# Design review: a minibinder for hydrogenase maturation protease

Target, hydrogenase maturation protease: MSDVVIGLGNPLLGDDGVGIEVASIIEKEMPHINVKKACVGGMTLAEMVAGYKRAIIIDGIEGEGEGEVVEIDIKNLKARSMVGHDVDFATAVKILSRITKMPDIKILGIKIGKSCWKEGLSPKIKATIPKVVEKVKEILEDGHGFTG

Starting binder: PSEMVQRIGFFFNAFQEQGKKVKTPQEFRMLIRDTEVLIKYVKIYRDQLKARGRPEDEDDIKELERFLKILEKLLADLKKRLEEVERQ

Here is the predicted structure of the unmutated complex.
């Protein structure tokens, strides 16, 4: 059983790509860690984490405090499917946990401004990336279980 | 039905409703993928119940098989409609 890091986001929407960028850096710096990058939610995201021991999900969240890193309750992970509003990730995880092995899950949110059609991260969000990467590494090296 | 079948039924109903609303290729692809995952795990759960062989699970097994038939039809319909949208 191994760990997985999931970077969520859309690189074409500016700072919404921050999770993807953090995941890319983890992939390079910790080649033994399974890393996935996607713009998905609901059942698809639940399947992506299925079978792992621990999962760290990294996502940008719009709100005050741009650049802050917060832990997000699984029920508050934003929808990334127009058709997934009735079936959220937390519910999908509960269902799959009775069918197959599901990991302990931790979600790191990076506060961002409003997204727009733009490639690349703002300078402010780029500046937060080293802090987020170090936090992900600390979580992975701690060996600590998460509650899901 | 059991609580587990009720939860799966909620997904089943939500997917059917969203199938009526999807329009863009991206929306079709997302619902198709989620539908494929739901079918996969409903099959696994049904087979787990069958392997246990408990008489009280028979109604749940029948309900799961009903869900699967309709979900497979939904999946086929979504794939056909995606092909049509992508030709435009």
């Amino acid at each position: 059983m191994s760990d997985v890091v999931i970077g969520l986001g859309n690189p074409l929407l500016g700072d919404d790509g921050v999770g993807i960028e953090v995941a890319s850096i983890i992939e390079k710096e910790m080649p033994h860690i399974n890393v996935k990058k996607a713009c998905v939610g609901g059942m698809t995201l639940a399947e992506m984490v299925a079978g792992y021991k621990r999962a760290i999900i990294i996502d940008g969240i719009e709100g005050e405090g741009e650049g802050e890193v917060v832990e997000i309750d699984i029920k508050n992970l934003k929808a990334r499917s127009m058709v997934g509003h009735d079936v959220d990730f937390a519910t999908a995880v509960k269902i799959l946990s009775r069918i197959t092995k599901m990991p302990d899950i931790k979600i790191l949110g990076i506060k961002i401004g409003k997204s727009c059609w733009k490639e690349g991260l703002s300078p402010k969000i780029k500046a937060t990336i080293p802090k987020v990467v170090e936090k992900v590494k600390e979580i992975l090296e701690d060996g600590h279980g998460f509650t899901g | 039905p059991s609580e587990m079948v009720q939860r799966i039924g909620f997904f089943f109903n939500a997917f059917q409703e969203q199938g009526k609303k999807v329009k863009t290729p991206q929306e079709f692809r997302m619902l198709i993928r989620d539908t494929e995952v739901l079918i996969k795990y409903v099959k696994i759960y049904r087979d787990q119940l069958k392997a246990r062989g408990r008489p009280e699970d028979e109604d749940d097994i029948k309900e799961l098989e009903r869900f699967l038939k309709i979900l497979e039809k939904l999946l086929a319909d979504l794939k056909k409609r995606l092909e049509e949208v992508e030709r435009q």

Every structure and binding effect described here was predicted by computation, not measured.

## Trial 1

Binder arginine 33 was changed to glutamine and threonine 35 to valine, both in helix 2. Arg33 had touched target Thr44 and formed a salt bridge with Glu47; Thr35 had no lasting target contact. There was reason to expect stronger binding, and this became the working design. Gln33 only grazed target Val40 and Thr44, and Val35 stayed clear. The salt bridge seemed dispensable, but neither change could be credited alone.

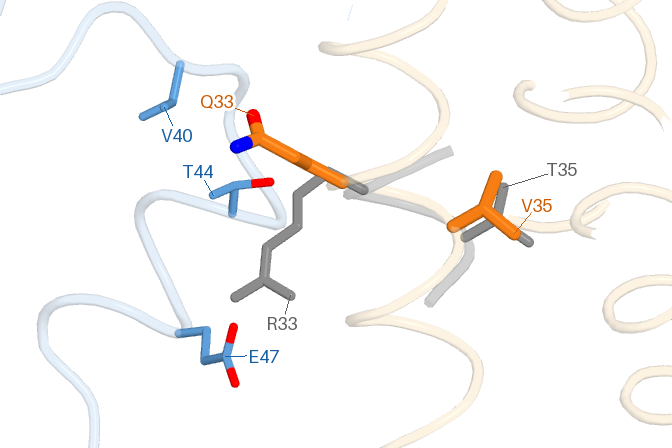
Arginine 33 to glutamine and threonine 35 to valine, with target Val40, Thr44 and Glu47 (old side chains gray, new orange, target blue). In every panel, a dashed line is a polar contact in that particular model; the text counts only contacts that most of the models share.

## Trial 2

Arginine 7 was changed to tryptophan and tyrosine 45 to leucine. Arg7, in helix 1, had rested against target Lys94 and Ile95, and Tyr45, in helix 2, against Ile99. In the model, the pair seemed highly unfavorable to binding. No reliable complex emerged, leaving the cause unresolved.

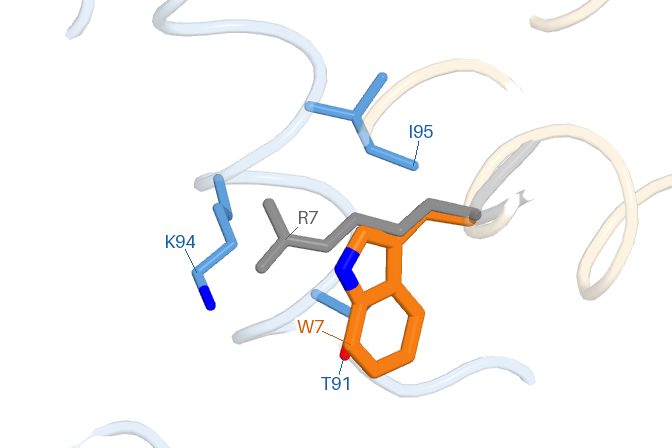
Arginine 7 to tryptophan, with target Thr91, Lys94 and Ile95.

## Trial 3

Phenylalanine 11 was changed to lysine and glutamine 48 to glutamate. Phe11, in helix 1, had nestled among target Met43, Val87, Thr91, Ala92 and Ile95; Gln48 had hydrogen-bonded to the target's Ile99 backbone. Judged against the working design, the pair conferred greatly diminished predicted binding. The binder's placement became uncertain. Either new charge might have suited these largely nonpolar surroundings poorly.

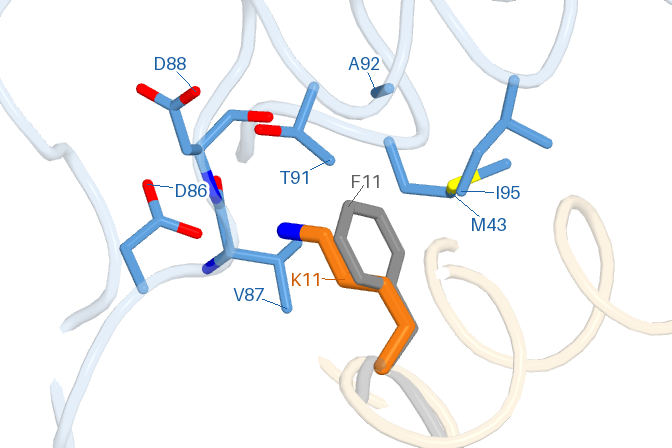
Phenylalanine 11 to lysine, overlaid on the earlier pose, with target Met43, Val87, Thr91, Ala92 and Ile95.

## Trial 4

Valine 37, which sat in helix 2 against target Met43 and Glu47, was changed to lysine. Much weaker binding was to be expected. No dependable arrangement was found. Despite the acidic neighbor, a long, charged side chain probably fitted badly where compact valine had been.

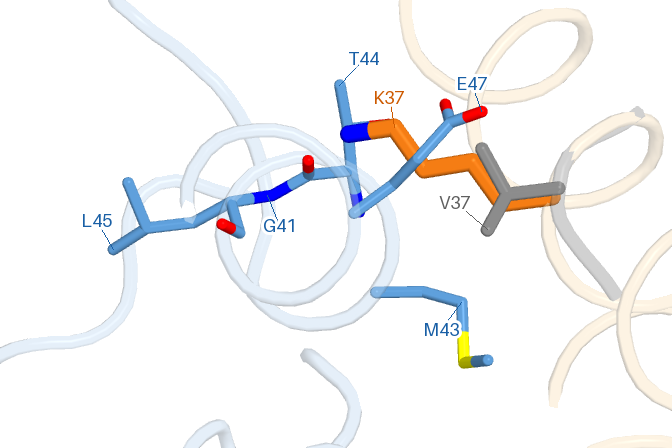
Valine 37 to lysine, overlaid on the earlier pose, with target Met43, Thr44 and Glu47.

## Trial 5

Phenylalanine 11, lodged in the target patch around Met43 and Ile95, was changed to threonine. Placed in the working design, it appeared very unfavorable to predicted binding. The model could not position the binder convincingly. Threonine was probably too short to cover the patch.

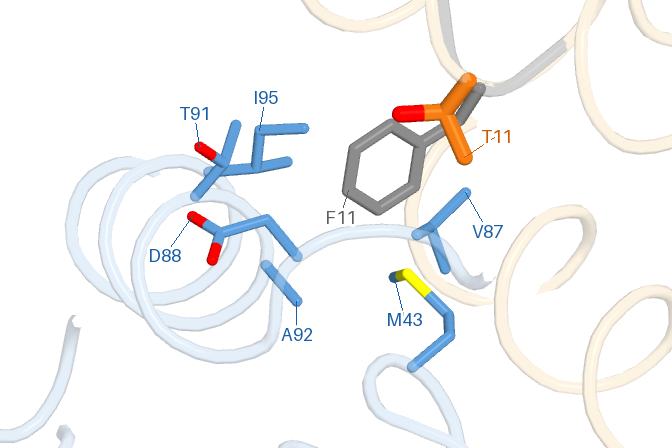
Phenylalanine 11 to threonine, overlaid on the earlier pose, with target Met43, Val87, Thr91, Ala92 and Ile95.

## Trial 6

Arginine 7 was changed to asparagine. It had touched target Ile95 and Lys94, bringing two positive charges close together. Against the working design, this conferred greatly improved predicted binding and was carried forward. Asn7 settled against target Thr91 and Ile95, and binder Phe10 reached target Asp88. A small, neutral residue likely relieved the repulsion while fitting closely against the target helix.

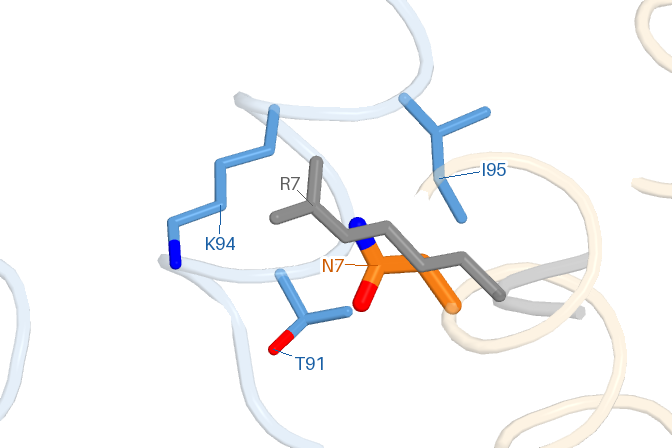
Arginine 7 to asparagine, with target Thr91, Lys94 and Ile95.

## Trial 7

Phenylalanine 67, in helix 3 and without persistent target contact, was changed to isoleucine. There was reason to expect weaker binding. Ile67 also stayed away from the target, while binder Phe10 lost target Asp88. The effect was presumably indirect, perhaps through the binder's internal packing.

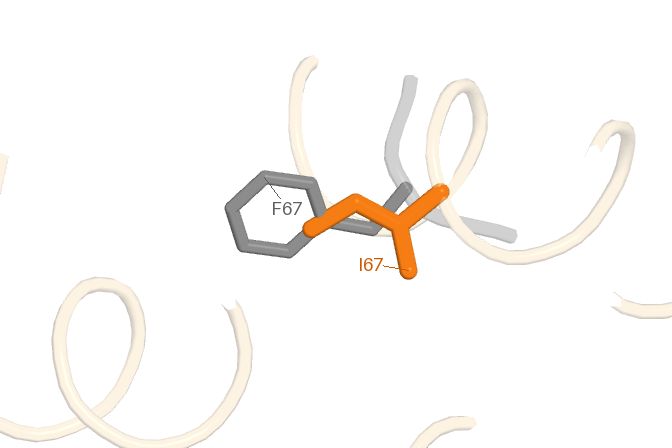
Phenylalanine 67 to isoleucine, with no target residue near enough to draw.

## Trial 8

Phenylalanine 15, which lay in helix 1 against target Met43, was changed to tryptophan. The computed effect on binding seemed strongly unfavorable. Trp15 kept Met43 and added Val87, but binder Asn7 and Phe10 lost target Thr91 and Asp88, respectively. The larger ring may have nudged helix 1 out of place.

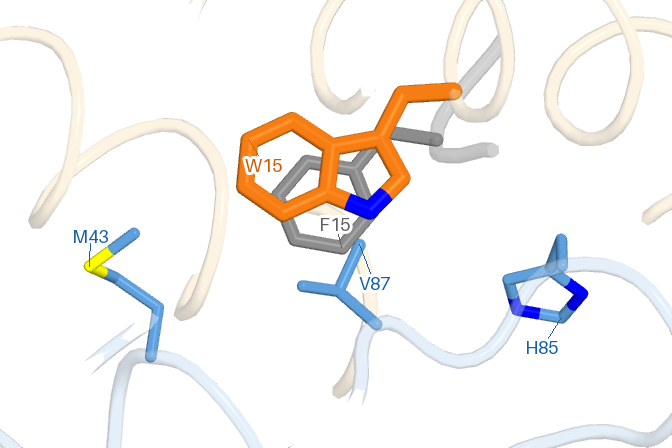
Phenylalanine 15 to tryptophan, with target Met43, His85 and Val87.

## Trial 9

Phenylalanine 11 was changed to lysine and phenylalanine 15 to histidine. Both had touched target Met43, and Phe11 also Val87, Thr91, Ala92 and Ile95. Judged against the working design, the pair conferred essentially no change in predicted binding and was not adopted. Lys11 retained Met43, Thr91 and Ile95, while His15 only brushed Met43. Lysine's hydrocarbon stem may have partly replaced the ring. Trial 3 had a different partner change and still carried Arg7, so tolerance of Lys11 apparently depended on context.

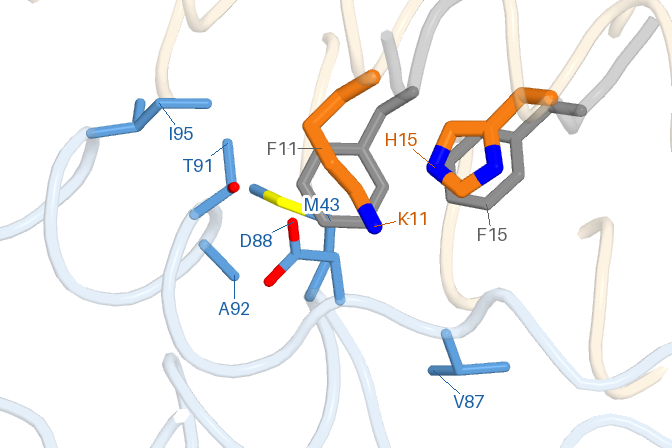
Phenylalanine 11 to lysine and phenylalanine 15 to histidine, with target Met43, Val87, Thr91, Ala92 and Ile95.

## Trial 10

Methionine 4 was changed to glutamine and phenylalanine 11 to histidine. Met4, early in helix 1, had covered target Ile95, Arg98 and Ile99, and Phe11 the adjoining Met43 patch. Binding was expected to be far weaker. No trustworthy complex resulted, plausibly because two hydrophobic anchors became more polar at once.

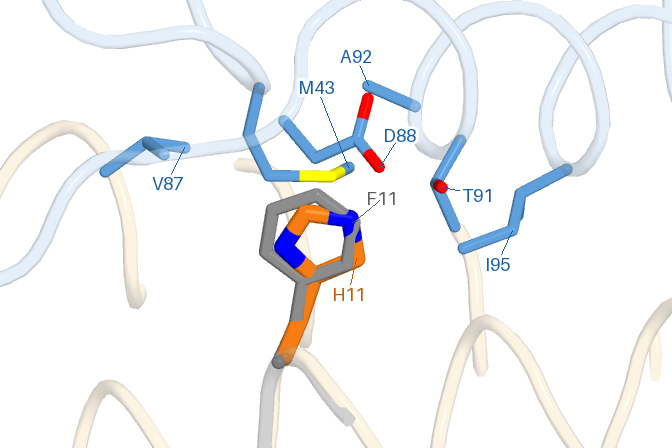
Phenylalanine 11 to histidine, overlaid on the earlier pose, with target Met43, Val87, Thr91, Ala92 and Ile95.

## Trial 11

Methionine 4 was changed to arginine and isoleucine 8 to glutamine. Both had touched target Ile95, and Met4 also Arg98 and Ile99. Together they seemed very unfavorable to modelled binding. The binder shifted: Arg4 hydrogen-bonded to the target's Arg98 backbone, Gln8 only skimmed Arg98 and Ile99, and Asn7 left Thr91 and Ile95. Losing nonpolar cover over Ile95 probably outweighed the new bond.

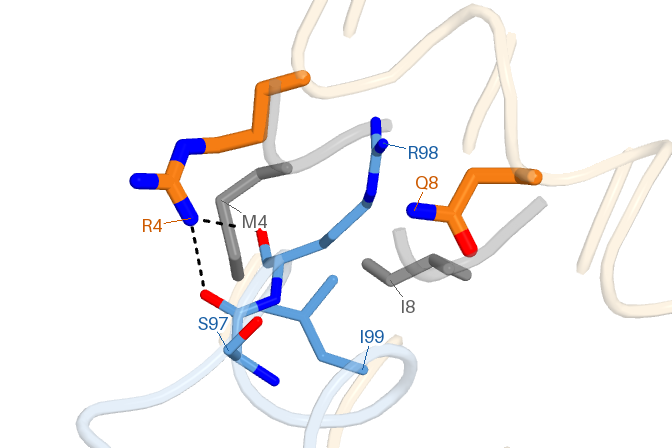
Methionine 4 to arginine and isoleucine 8 to glutamine, with the old binder overlaid on the new pose beside target Ser97, Arg98 and Ile99.

## Trial 12

Tyrosine 45, which leaned on target Ile99, was changed to glutamate. Relative to the working design, this diminished predicted binding. Glu45 scarcely reached Ile99, and binder Met4 and Gln48 lost their contact and hydrogen bond with it. A carboxylate was likely a poor substitute for a ring against this hydrophobic residue.

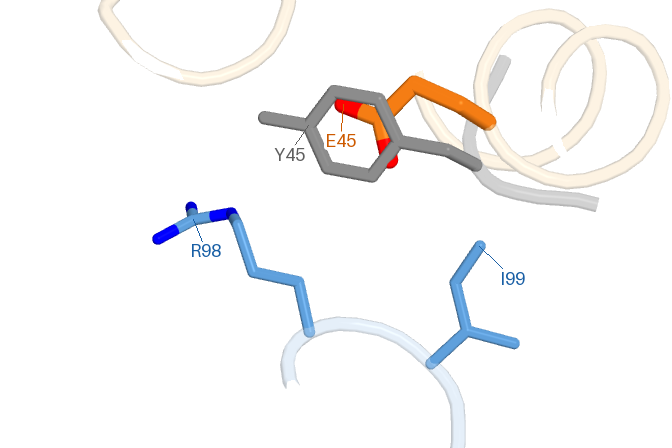
Tyrosine 45 to glutamate, with target Arg98 and Ile99.

## Trial 13

Glutamine 18, in helix 1 against target loop residues Val83 and His85, was changed to leucine. There was reason to expect much weaker binding. Leu18 kept both neighbors, but binder Phe10, Val22 and Met30 lost target Asp88, Val83 and Val40, respectively. The local contacts did not explain so large a drop.

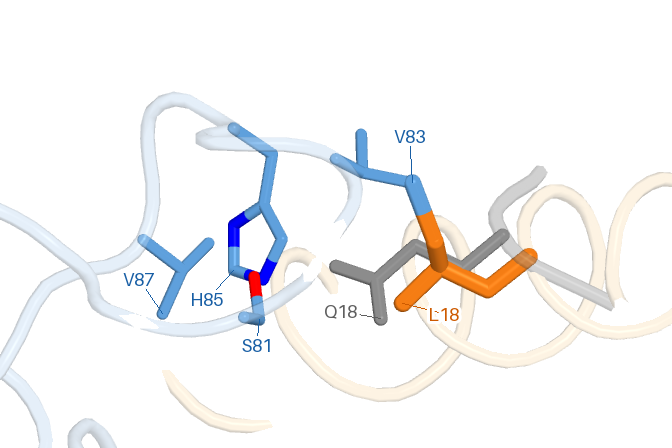
Glutamine 18 to leucine, with target Ser81, Val83, His85 and Val87.

## Trial 14

Glutamine 18 was changed to histidine and leucine 38 to phenylalanine. Gln18 had touched target Val83 and His85, and Leu38, in helix 2, Met43. In the working design, the pair seemed highly unfavorable to predicted binding. His18 lost His85, while Phe38 kept Met43. Binder Glu3 gained a salt bridge to target Lys94, but Asn7, Phe10 and Val22 shed contacts. Either ring might have disturbed the fit.

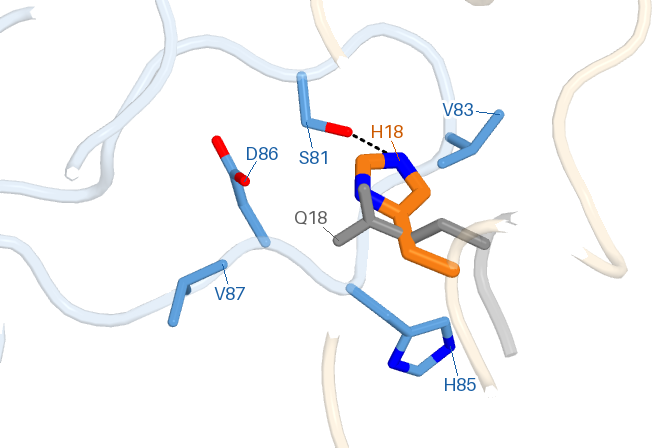
Glutamine 18 to histidine, with target Val83, His85 and Val87.

## Trial 15

Lysine 21 was changed to proline and leucine 38 to phenylalanine. Lys21, late in helix 1, had grazed target Val83, and Leu38 had met Met43. Compared with the working design, the pair conferred diminished predicted binding. Pro21 had no stable target contact, and Phe38 stayed on Met43 while binder Phe15 lost it. Proline may have distorted the helix, or Phe38 may have crowded Phe15.

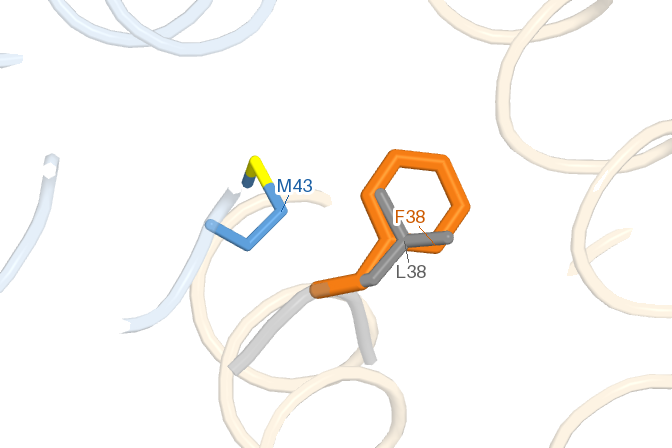
Leucine 38 to phenylalanine, with target Met43.

## Trial 16

Glutamine 26 was changed to methionine and methionine 30 to isoleucine, both early in helix 2. Gln26 had brushed target Met82, and Met30 had touched Val40, Arg80 and Met82. There was reason to expect stronger binding, and both changes were kept. Met26 reached target Cys39, Ile30 retained Arg80, and binder Asp34 gained a hydrogen bond to the target's Met43 backbone, although Gln48 lost its own to Ile99. The pair may have seated helix 2 better against the target loops.

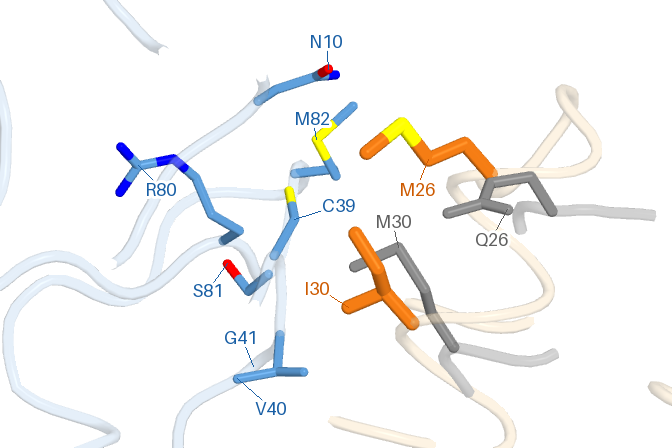
Glutamine 26 to methionine and methionine 30 to isoleucine, with target Cys39, Val40, Arg80 and Met82.

## The resulting design

The best design combined the changes from trials 1, 6 and 16: Asn7, Met26, Ile30, Gln33 and Val35. Its interface was confidently modelled, and its predicted binding was far better than at the start.

Final binder: PSEMVQNIGFFFNAFQEQGKKVKTPMEFRILIQDVEVLIKYVKIYRDQLKARGRPEDEDDIKELERFLKILEKLLADLKKRLEEVERQ

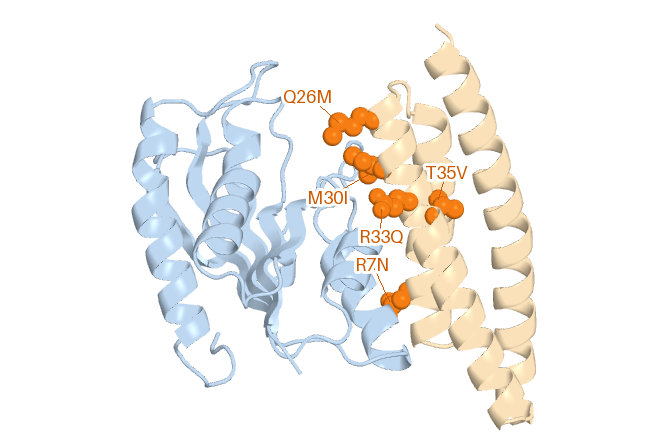
The final complex, with the target pale blue, the binder pale orange and side chains that differ from the start as orange spheres.

## What the predictions favored

The predictions favored hydrophobic cover over target Met43, Ile95 and Ile99. Binder Met4, Ile8, Phe11 and Phe15 supplied it from helix 1, and Val37, Leu38, Tyr41, Ile44 and Tyr45 from helix 2. Binder position 7, near target Lys94, did best with small, neutral asparagine. Beside the target loops, glutamine was preferred at binder position 18, and Met26 with Ile30 helped as a pair.

Binder Asp34 hydrogen-bonded to target Met43 and Thr44, and binder Lys40 formed a salt bridge with target Glu47, though neither was varied.

In the binder, the predictions argued against positive charge at positions 7 and 37, glutamate at 45, threonine at 11, tryptophan at 15, leucine at 18 and isoleucine at 67. Variants with polar residues at 4 or phenylalanine at 38 also fared poorly, but always carried a second change. Lysine at 11 was tolerated only in the design with Asn7 and His15, and brought no predicted gain.